Interviewer: The target is the bacterial mRNA interferase RelE/StbE: MKKIAYSRDALKTLARMPANTAKLIRSKIEQYAADPASLANNVKALKGMTGVSRLRVGDWRVVFSETGEVISIIKVAPRGNAYD

The starting antibody Fv is: VH: EVQLQQSGGELAKPGASVKMSCKSSGYTFNSYAIHWAKQAAGAGLEWIGYIDLSRGKIAYNAAFKGKATLAADKSSSTAYMAAAALTSEDSAVYYCARAYITQLDYWGQGTTLTVSS VL: DVLMTQAPLTLPVSLGDQASISCRSSQALLHEYFGDLAEWYLQKPGQSPALLIYKASNRFSGVPDRFSGSGSGTDFTLKISRVEAEDLGVYYCFQGYGEVKTFGGGTKLEIK

Predicted starting complex, target first:
């Protein structure tokens, strides 16, 4: 199971949203870290970028990278445009 | 720490092929991409392509499709660039660089290719 | 492909001068998640290129604070507040936005 590290920006965003929404986002990140296949339909690689993907959680997107045994949560953002 | 060590200079005749290497150390090779660039004498940098070791994806500048072939050996942490059907226009220094996201943060020392009749 | 156009091609300066180099892209480089994916590289004489600035304005580790990047969309600028001898070389802008990456043509910073 990979370790999860949150960026300062991601933590600030999680702190500003409703608590139940933040709890759901955190639980989905943990689910991905334990069993990536269970969320395969919610994960998309970002084009032109090395090792960076986004995880869809409702109206939110979790942008993350994977290097070695660490999942780095780079940004938590609301639903973007068609290029997200 | 992070190092990219490129193979030695090459002398080739027109029509030949060459394969140069870029050996990485000091980081998790399989989590990154290796980009390649060409710099002819007195000229600027020209981007060739990348091989993304994390996803197995390869992308090329259209100008180098059919000329350059990118590959890697994960067990030796080595990326390769081959160039075929060489002409004098292929004479240049070739660089490899590690990409984090889009940032080319560490570069090899360059491999000089000279193609002469 | 995204075309990256630098100006000037050659920039003669005296040591201690401010230097300014521009780069224009043929399309916007603003990424929804990462900001403007423009980068600057310096190739000193006889050396490999080295990263100076990423995401238009962020200095890479070890880069002196006299270097600053600015701009957004299609217009980007690198400034050197007081040129030192170690700053001489060729500066390249670079776009990481597209799948196919592109360098600018380069700007040679040299002593007048």
């Amino acid at each position: 199971m990979k370790k999860i590290a949150y960026s300062r920006d991601a933590l600030k965003t999680l702190a500003r949203m409703p608590a139940n929404t933040a709890k759901l986002i955190r639980s989905k990140i943990e689910q991905y870290a334990a069993d990536p296949a269970s969320l395969a339909n919610n994960v998309k690689a970002l084009k032109g970028m090395t090792g960076v993907s986004r995880l869809r959680v409702g109206d939110w997107r979790v942008v993350f990278s994977e290097t070695g045994e660490v999942i780095s949560i780079i940004k938590v953002a609301p639903r973007g445009n068609a290029y997200d | 720490e992070v190092q990219l060590q490129q193979s030695g200079g090459e002398l080739a005749k027109p029509g030949a092929s060459v394969k140069m290497s870029c050996k990485s150390s000091g980081y998790t090779f399989n989590s990154y991409a290796i980009h390649w660039a060409k710099q002819a004498a007195g000229a600027g940098l020209e981007w060739i392509g990348y091989i993304d070791l994390s996803r197995g994806k390869i992308a090329y500048n259209a100008a180098f499709k059919g000329k350059a072939t990118l590959a890697a050996d994960k067990s030796s942490s080595t990326a390769y660039m081959a160039a075929a059907a060489l002409t004098s226009e292929d004479s240049a220094v070739y660089y490899c660089a590690r990409a984090y996201i889009t940032q080319l943060d560490y570069w090899g020392q360059g491999t000089t290719l000279t193609v002469s009749s | 492909d995204v075309l990256m156009t630098q100006a000037p091609l050659t920039l003669p300066v005296s040591l201690g001068d401010q230097a300014s180099i521009s780069c224009r892209s043929s399309q916007a480089l603003l990424h929804e998640y990462f900001g403007d994916l423009a980068e600057w590289y310096l190739q000193k004489p006889g050396q490999s290129p080295a990263l100076l600035i990423y995401k238009a304005s962020n200095r890479f580790s070890g880069v002196p604070d006299r270097f600053s990047g600015s701009g957004s969309g299609t217009d980007f600028t690198l400034k050197i507040s007081r040129v030192e001898a170690e700053d001489l070389g060729v500066y390249y802008c670079f776009q990481g936005y597209g799948e196919v990456k592109t360098f600018g043509g380069g700007t040679k910073l040299e002593i007048k």

Where do they meet?

Designer: On target strands carrying V52, V63 and S65, and neighboring loops around M49, T67 and G80. Numbering is sequential along each chain, and residues without a heavy-chain or light-chain label are the target's. All structures and binding effects here come from computer models, not measurements.

Interviewer: The first step is light-chain F34I, in CDR-L1. The phenylalanine rests on target M49, V52, V63 and I74. What happens?

Designer: Computed binding goes up, making this the reference. Isoleucine retains only M49 and I74, while heavy-chain Y100 gains contact with S65. A smaller hydrophobe may let the chains settle better, though the contacts alone hardly explain the gain.

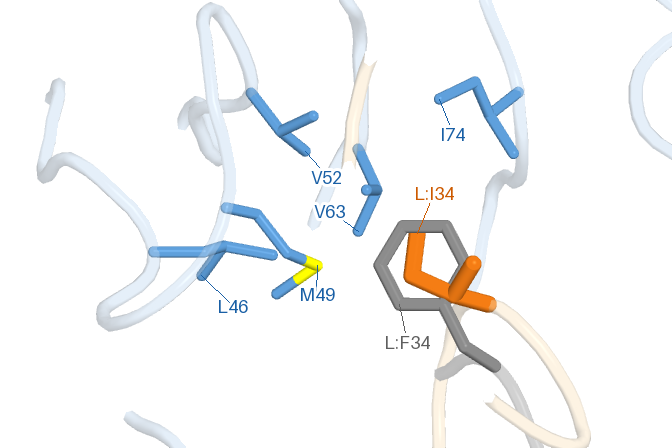
Light-chain F34I near target M49, V52, V63 and I74, with the old side chain gray, the new one orange and target residues blue. Each close-up shows one of several predicted models, with close polar atoms joined by dashes; the discussion ignores those that don't recur across predictions.

Interviewer: Next is heavy-chain Y100S with light-chain E99Q. The tyrosine hydrogen-bonds to S65 and lies against S65 and T67; the glutamate bonds to the G48 backbone.

Designer: The pair is predicted to be severely damaging. Serine has no stable contact, glutamine leans on K47, and heavy-chain R55 loses two backbone bonds. Serine is probably too short, but either mutation could contribute.

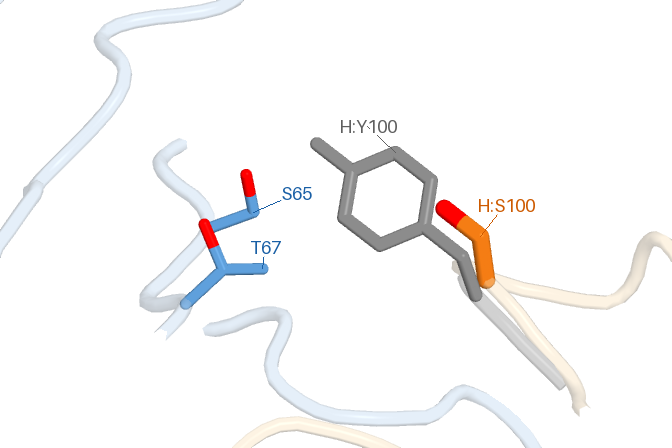
Heavy-chain Y100S with target S65 and T67.

Interviewer: And heavy-chain D52N/R55N, in CDR-H2? The aspartate grazes M49 and T50. The arginine touches A45 and hydrogen-bonds to S53 and the backbones of L46, M49 and V52.

Designer: Computed binding goes down. Position 52 still only grazes, and the asparagine at 55 holds nothing steadily. It likely lacks arginine's reach and multiple hydrogen-bond donors.

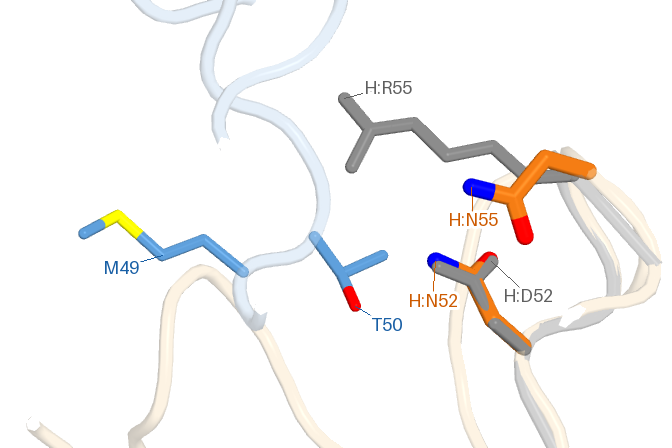
Heavy-chain D52N/R55N by target M49 and T50, with the old binder laid onto the new pose.

Interviewer: What about heavy-chain S31Y with light-chain E32Y? The serine touches T67 and bonds to the G68 backbone; the glutamate skims K75 and G80.

Designer: This is predicted to be advantageous, and both enter the reference. Heavy-chain Y31 covers T67 and G68, while light-chain Y32 lies along R79 and G80 and bonds to the P78 backbone. Broad rings plausibly suit these glycine-containing loops, although their shares cannot be separated.

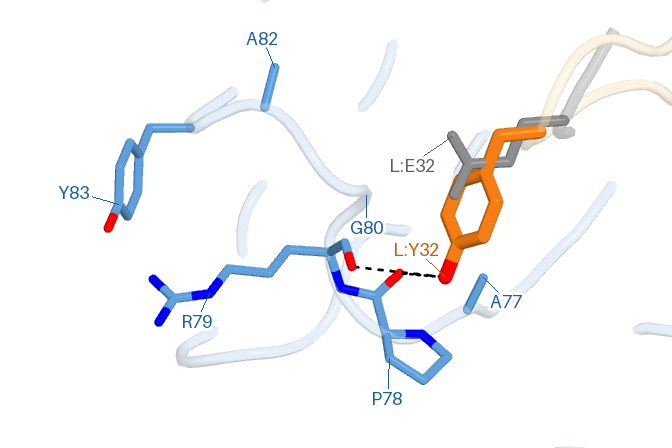
Light-chain E32Y beside target P78, R79, G80 and Y83.

Interviewer: Suppose those tyrosines, on T67 and G68 and on P78 through G80, undergo heavy-chain Y31D and light-chain Y32N.

Designer: Then computed binding goes down. Aspartate touches T67 and bonds to the G68 backbone, but asparagine only brushes K75 and Y83. Small polar groups seem unable to replace the rings' surface.

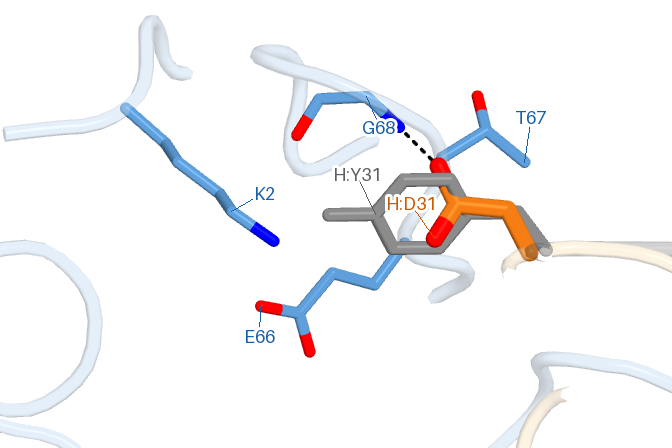
Heavy-chain Y31D with target K2, E66, T67 and G68.

Interviewer: Now heavy-chain D52E with light-chain Y33I. The aspartate is marginal at M49 and T50. The tyrosine contacts R61, V63 and A77 and hydrogen-bonds to D84 and the G80 backbone.

Designer: The prediction is that they are damaging. Glutamate reaches T50, and isoleucine meets V63, K75 and Y83, but it has no hydroxyl. Both bonds vanish and light-chain Y32 leaves its loop, which may explain the drop.

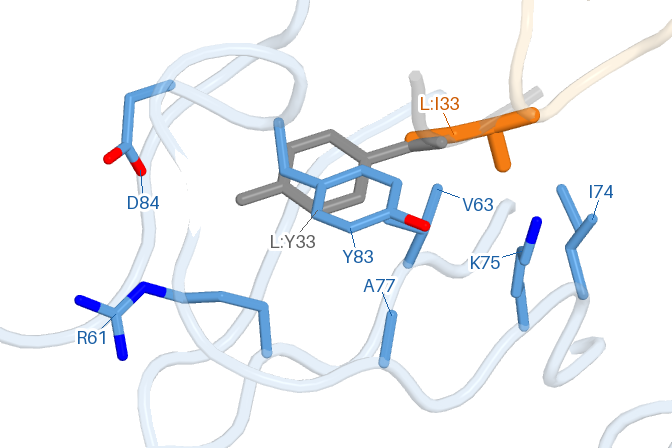
Light-chain Y33I among target R61, V63, K75, A77, Y83 and D84.

Interviewer: How does heavy-chain A33Y with light-chain Y32F fare? The alanine sits against T50; the tyrosine holds P78 through G80.

Designer: Computed binding goes down sharply, and the pose shifts. The new tyrosine bonds to T50 and the G51 backbone, while phenylalanine touches only Y83. Bulk beside T50 may displace the antibody, and the missing hydroxyl may add to the cost.

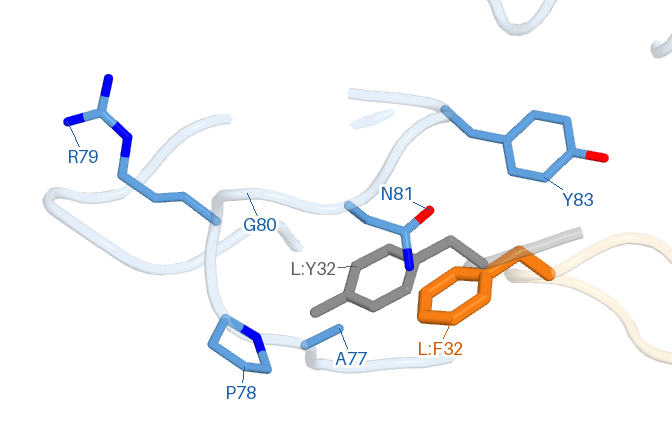
Light-chain Y32F near target P78, R79, G80 and Y83.

Interviewer: Then comes heavy-chain A33G/S54K. Again the alanine is on T50, and the serine just skims T50 and G51.

Designer: Computed binding goes up, so both are carried forward. Glycine hardly contacts T50, lysine forms a salt bridge with E66, and heavy-chain Y31 adds K2 and E66. Heavy-chain Y50 also reaches T50. Charge pairing and extra room could each help.

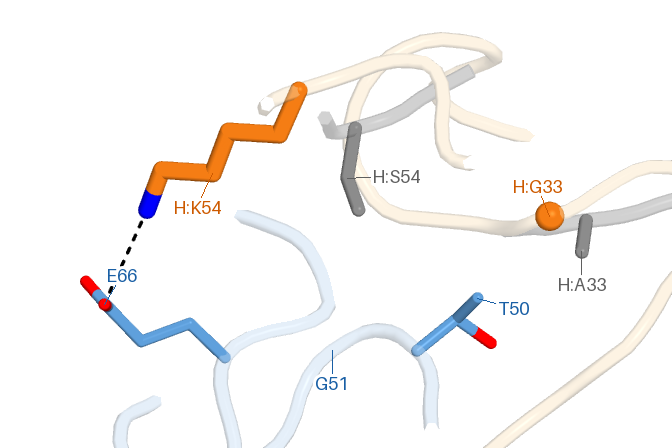
Heavy-chain A33G/S54K with target T50, G51 and E66.

Interviewer: Light-chain Y97, in CDR-L3, hydrogen-bonds to target Y83. What does Y97T do?

Designer: It is predicted to be tolerated, with about equal binding, and the reference stays. Threonine makes no lasting contact, so that bond appears dispensable, or offset by new contacts around G48 through T50.

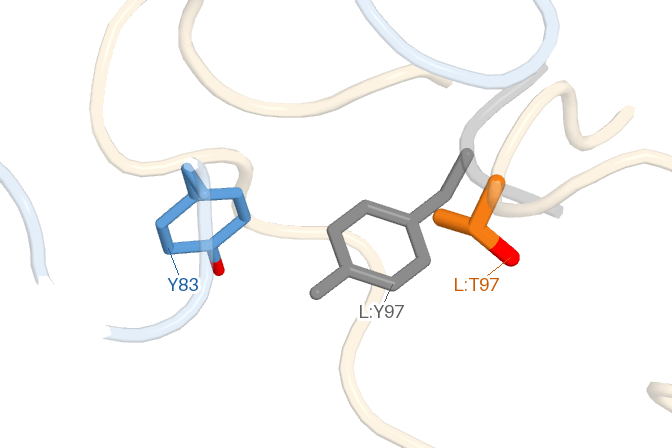
Light-chain Y97T with target Y83.

Interviewer: What of heavy-chain Y31S with light-chain Y32E? The first tyrosine now bonds to K2 and covers E66 through G68. The second bonds to K75 and the P78 backbone and covers R79, G80 and Y83.

Designer: Restoring these starting residues is predicted to be damaging. Serine keeps T67 and a G68 backbone bond; glutamate scarcely reaches K75 and G80. Light-chain Y33 loses its two hydrogen bonds as well, suggesting these neighbors support each other.

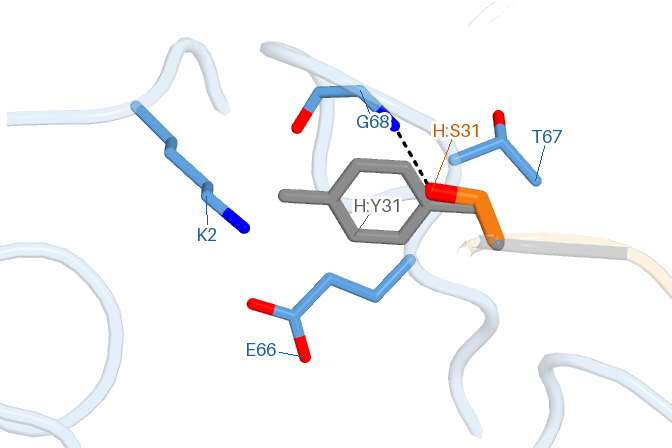
Heavy-chain Y31S with target K2, E66, T67 and G68.

Interviewer: And heavy-chain A99G, where the alanine's backbone bonds to T50?

Designer: Computed binding is essentially unchanged, and the reference keeps alanine. Glycine makes the same bond, which needs no side chain, though heavy-chain I101 loses a backbone bond to T50.

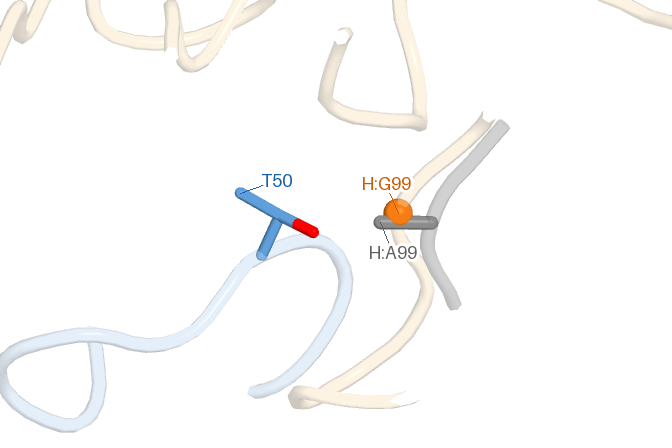
Heavy-chain A99G with target T50.

Interviewer: Take heavy-chain K54L with light-chain Y32E. The lysine pairs with E66, and the tyrosine spans K75, P78 through G80, and Y83.

Designer: Here computed binding goes down. Leucine merely brushes G51, glutamate retains only Y83, and several T50 contacts disappear. Losing either the salt bridge or the ring could be responsible.

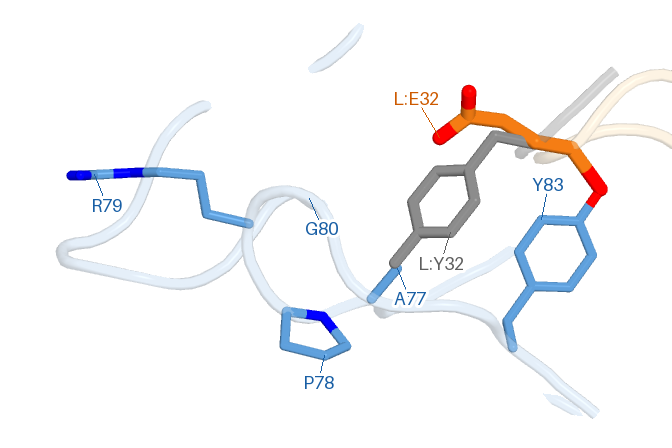
Light-chain Y32E near target P78, R79, G80 and Y83.

Interviewer: What about heavy-chain Y50I/Y100E? The former rests on target T50; the latter bonds to S65 and covers S65 and T67.

Designer: They are predicted to be damaging. Both replacements make only glancing contact, and backbone bonds to T50 are lost. Like serine earlier, glutamate seems a poor substitute for the ring at heavy-chain 100, though neither appears alone.

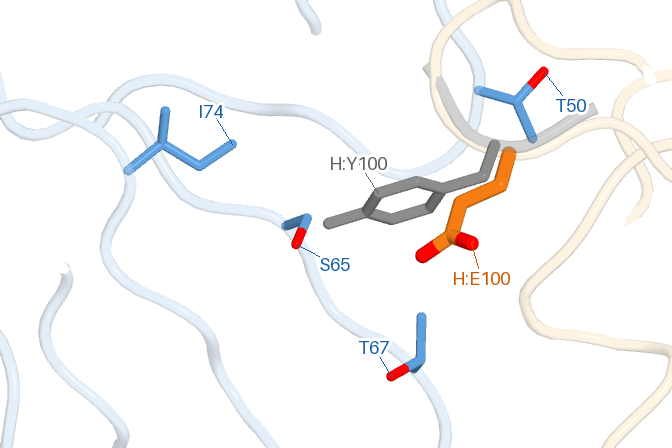
Heavy-chain Y100E with target T50, S65 and T67.

Interviewer: Next, heavy-chain D52K with light-chain Y32L. The aspartate now touches T50, and the tyrosine lies along the G80 loop.

Designer: Computed binding goes down. Lysine bonds to the M49 backbone, but leucine only skims K75 and N81, and the E66 salt bridge breaks. Hydrophobicity alone apparently cannot hold that loop, and another positive charge may unsettle CDR-H2.

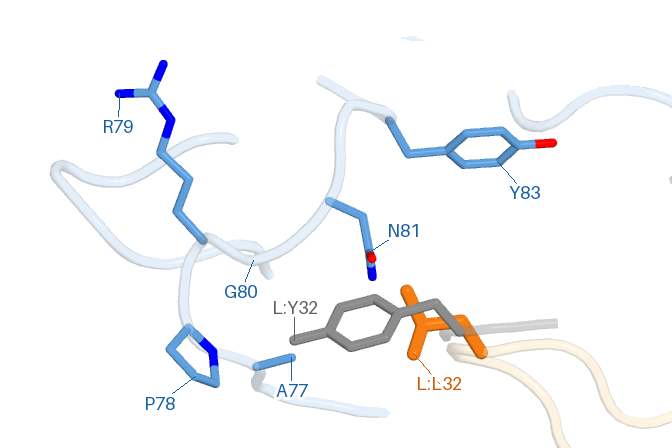
Light-chain Y32L near target P78, R79, G80 and N81.

Interviewer: And heavy-chain Y31D/T102R? The tyrosine engages K2 and E66 through G68, while the threonine grazes G48 and M49.

Designer: The combination is predicted to be highly damaging. Aspartate keeps only T67 and G68, arginine hardly reaches G48, and heavy-chain K54 ends up near the like-charged K2. Backbone bonds to T50 also go, so arginine may disturb CDR-H3.

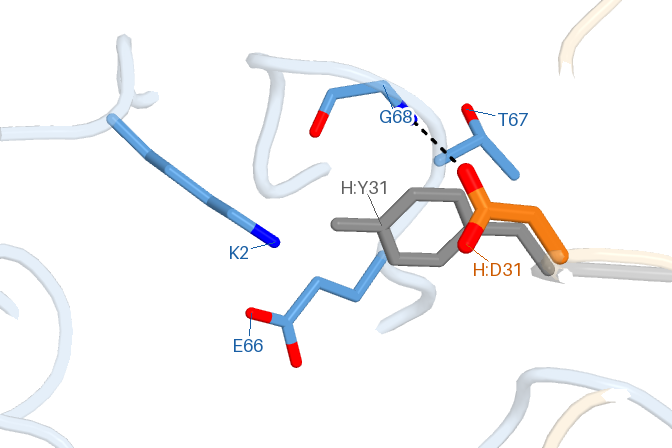
Heavy-chain Y31D beside target K2, E66, T67 and G68.

Interviewer: Heavy-chain I101 sits against M49 and V52, with backbone bonds to T50. What follows from I101K?

Designer: Computed binding goes down. Lysine preserves V52 and the backbone-to-backbone bond but loses M49. This hydrophobic patch probably prefers a nonpolar side chain large enough to span both residues.

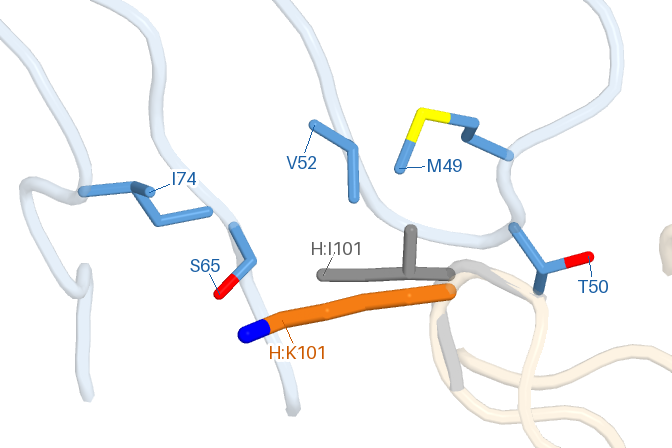
Heavy-chain I101K with target M49, T50 and V52.

Interviewer: What about heavy-chain I101V/T102N? The isoleucine has those same contacts, and the threonine is at the edge of G48 and M49.

Designer: That is predicted to be damaging. Asparagine touches M49 and bonds to G48 and T50, but valine keeps only V52, and heavy-chain A99 loses its T50 bond. The new bonds seemingly cannot make up for the lost fit.

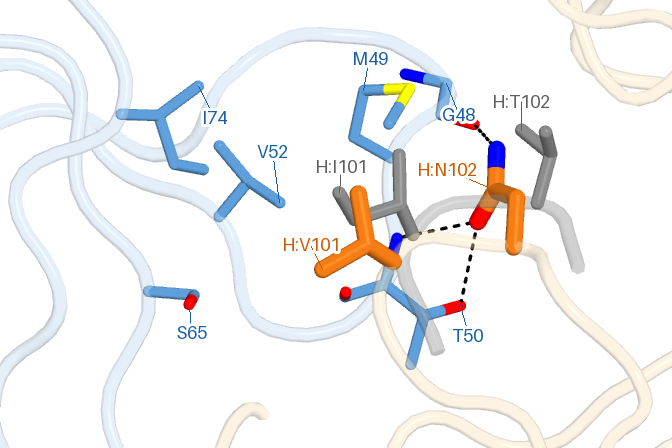
Heavy-chain I101V/T102N with target G48, M49, T50 and V52.

Interviewer: Which design comes out best overall?

Designer: The one with heavy-chain S31Y/A33G/S54K and light-chain E32Y/F34I. Its computed binding is far above the start's, with a confidently modelled interface: VH: EVQLQQSGGELAKPGASVKMSCKSSGYTFNYYGIHWAKQAAGAGLEWIGYIDLKRGKIAYNAAFKGKATLAADKSSSTAYMAAAALTSEDSAVYYCARAYITQLDYWGQGTTLTVSS VL: DVLMTQAPLTLPVSLGDQASISCRSSQALLHYYIGDLAEWYLQKPGQSPALLIYKASNRFSGVPDRFSGSGSGTDFTLKISRVEAEDLGVYYCFQGYGEVKTFGGGTKLEIK

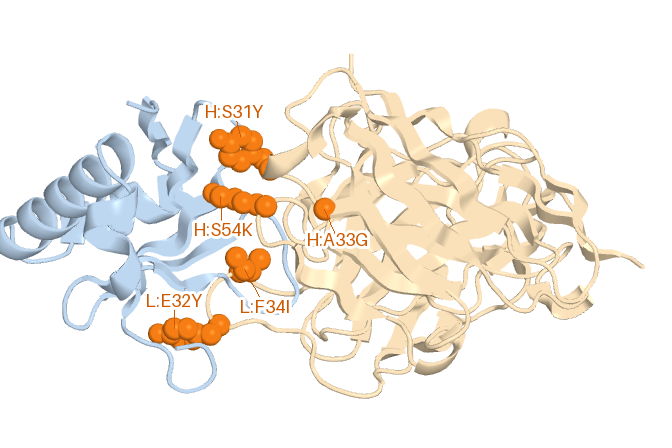
The final complex, with the target pale blue, the binder pale orange and side chains that differ from the start as orange spheres.

Interviewer: So what does this target want from a binder?

Designer: The predictions favor nonpolar side chains against M49, with isoleucine at heavy-chain 101 and light-chain 34, and backbone bonds from CDR-H3 to T50. They favor tyrosines on both flanks: heavy-chain 31 and 100 around S65 through G68, and light-chain 32 and 33 around A77 through D84. Lysine at heavy-chain 54 suits E66, and arginine at heavy-chain 55 reaches the backbone near M49. Light-chain 97 and heavy-chain 99 tolerate smaller residues.

The predictions disfavor lysine at heavy-chain 101. They also argue against bulk at heavy-chain 33, shortening heavy-chain R55 and replacing those four tyrosines, although that advice rests on paired mutations.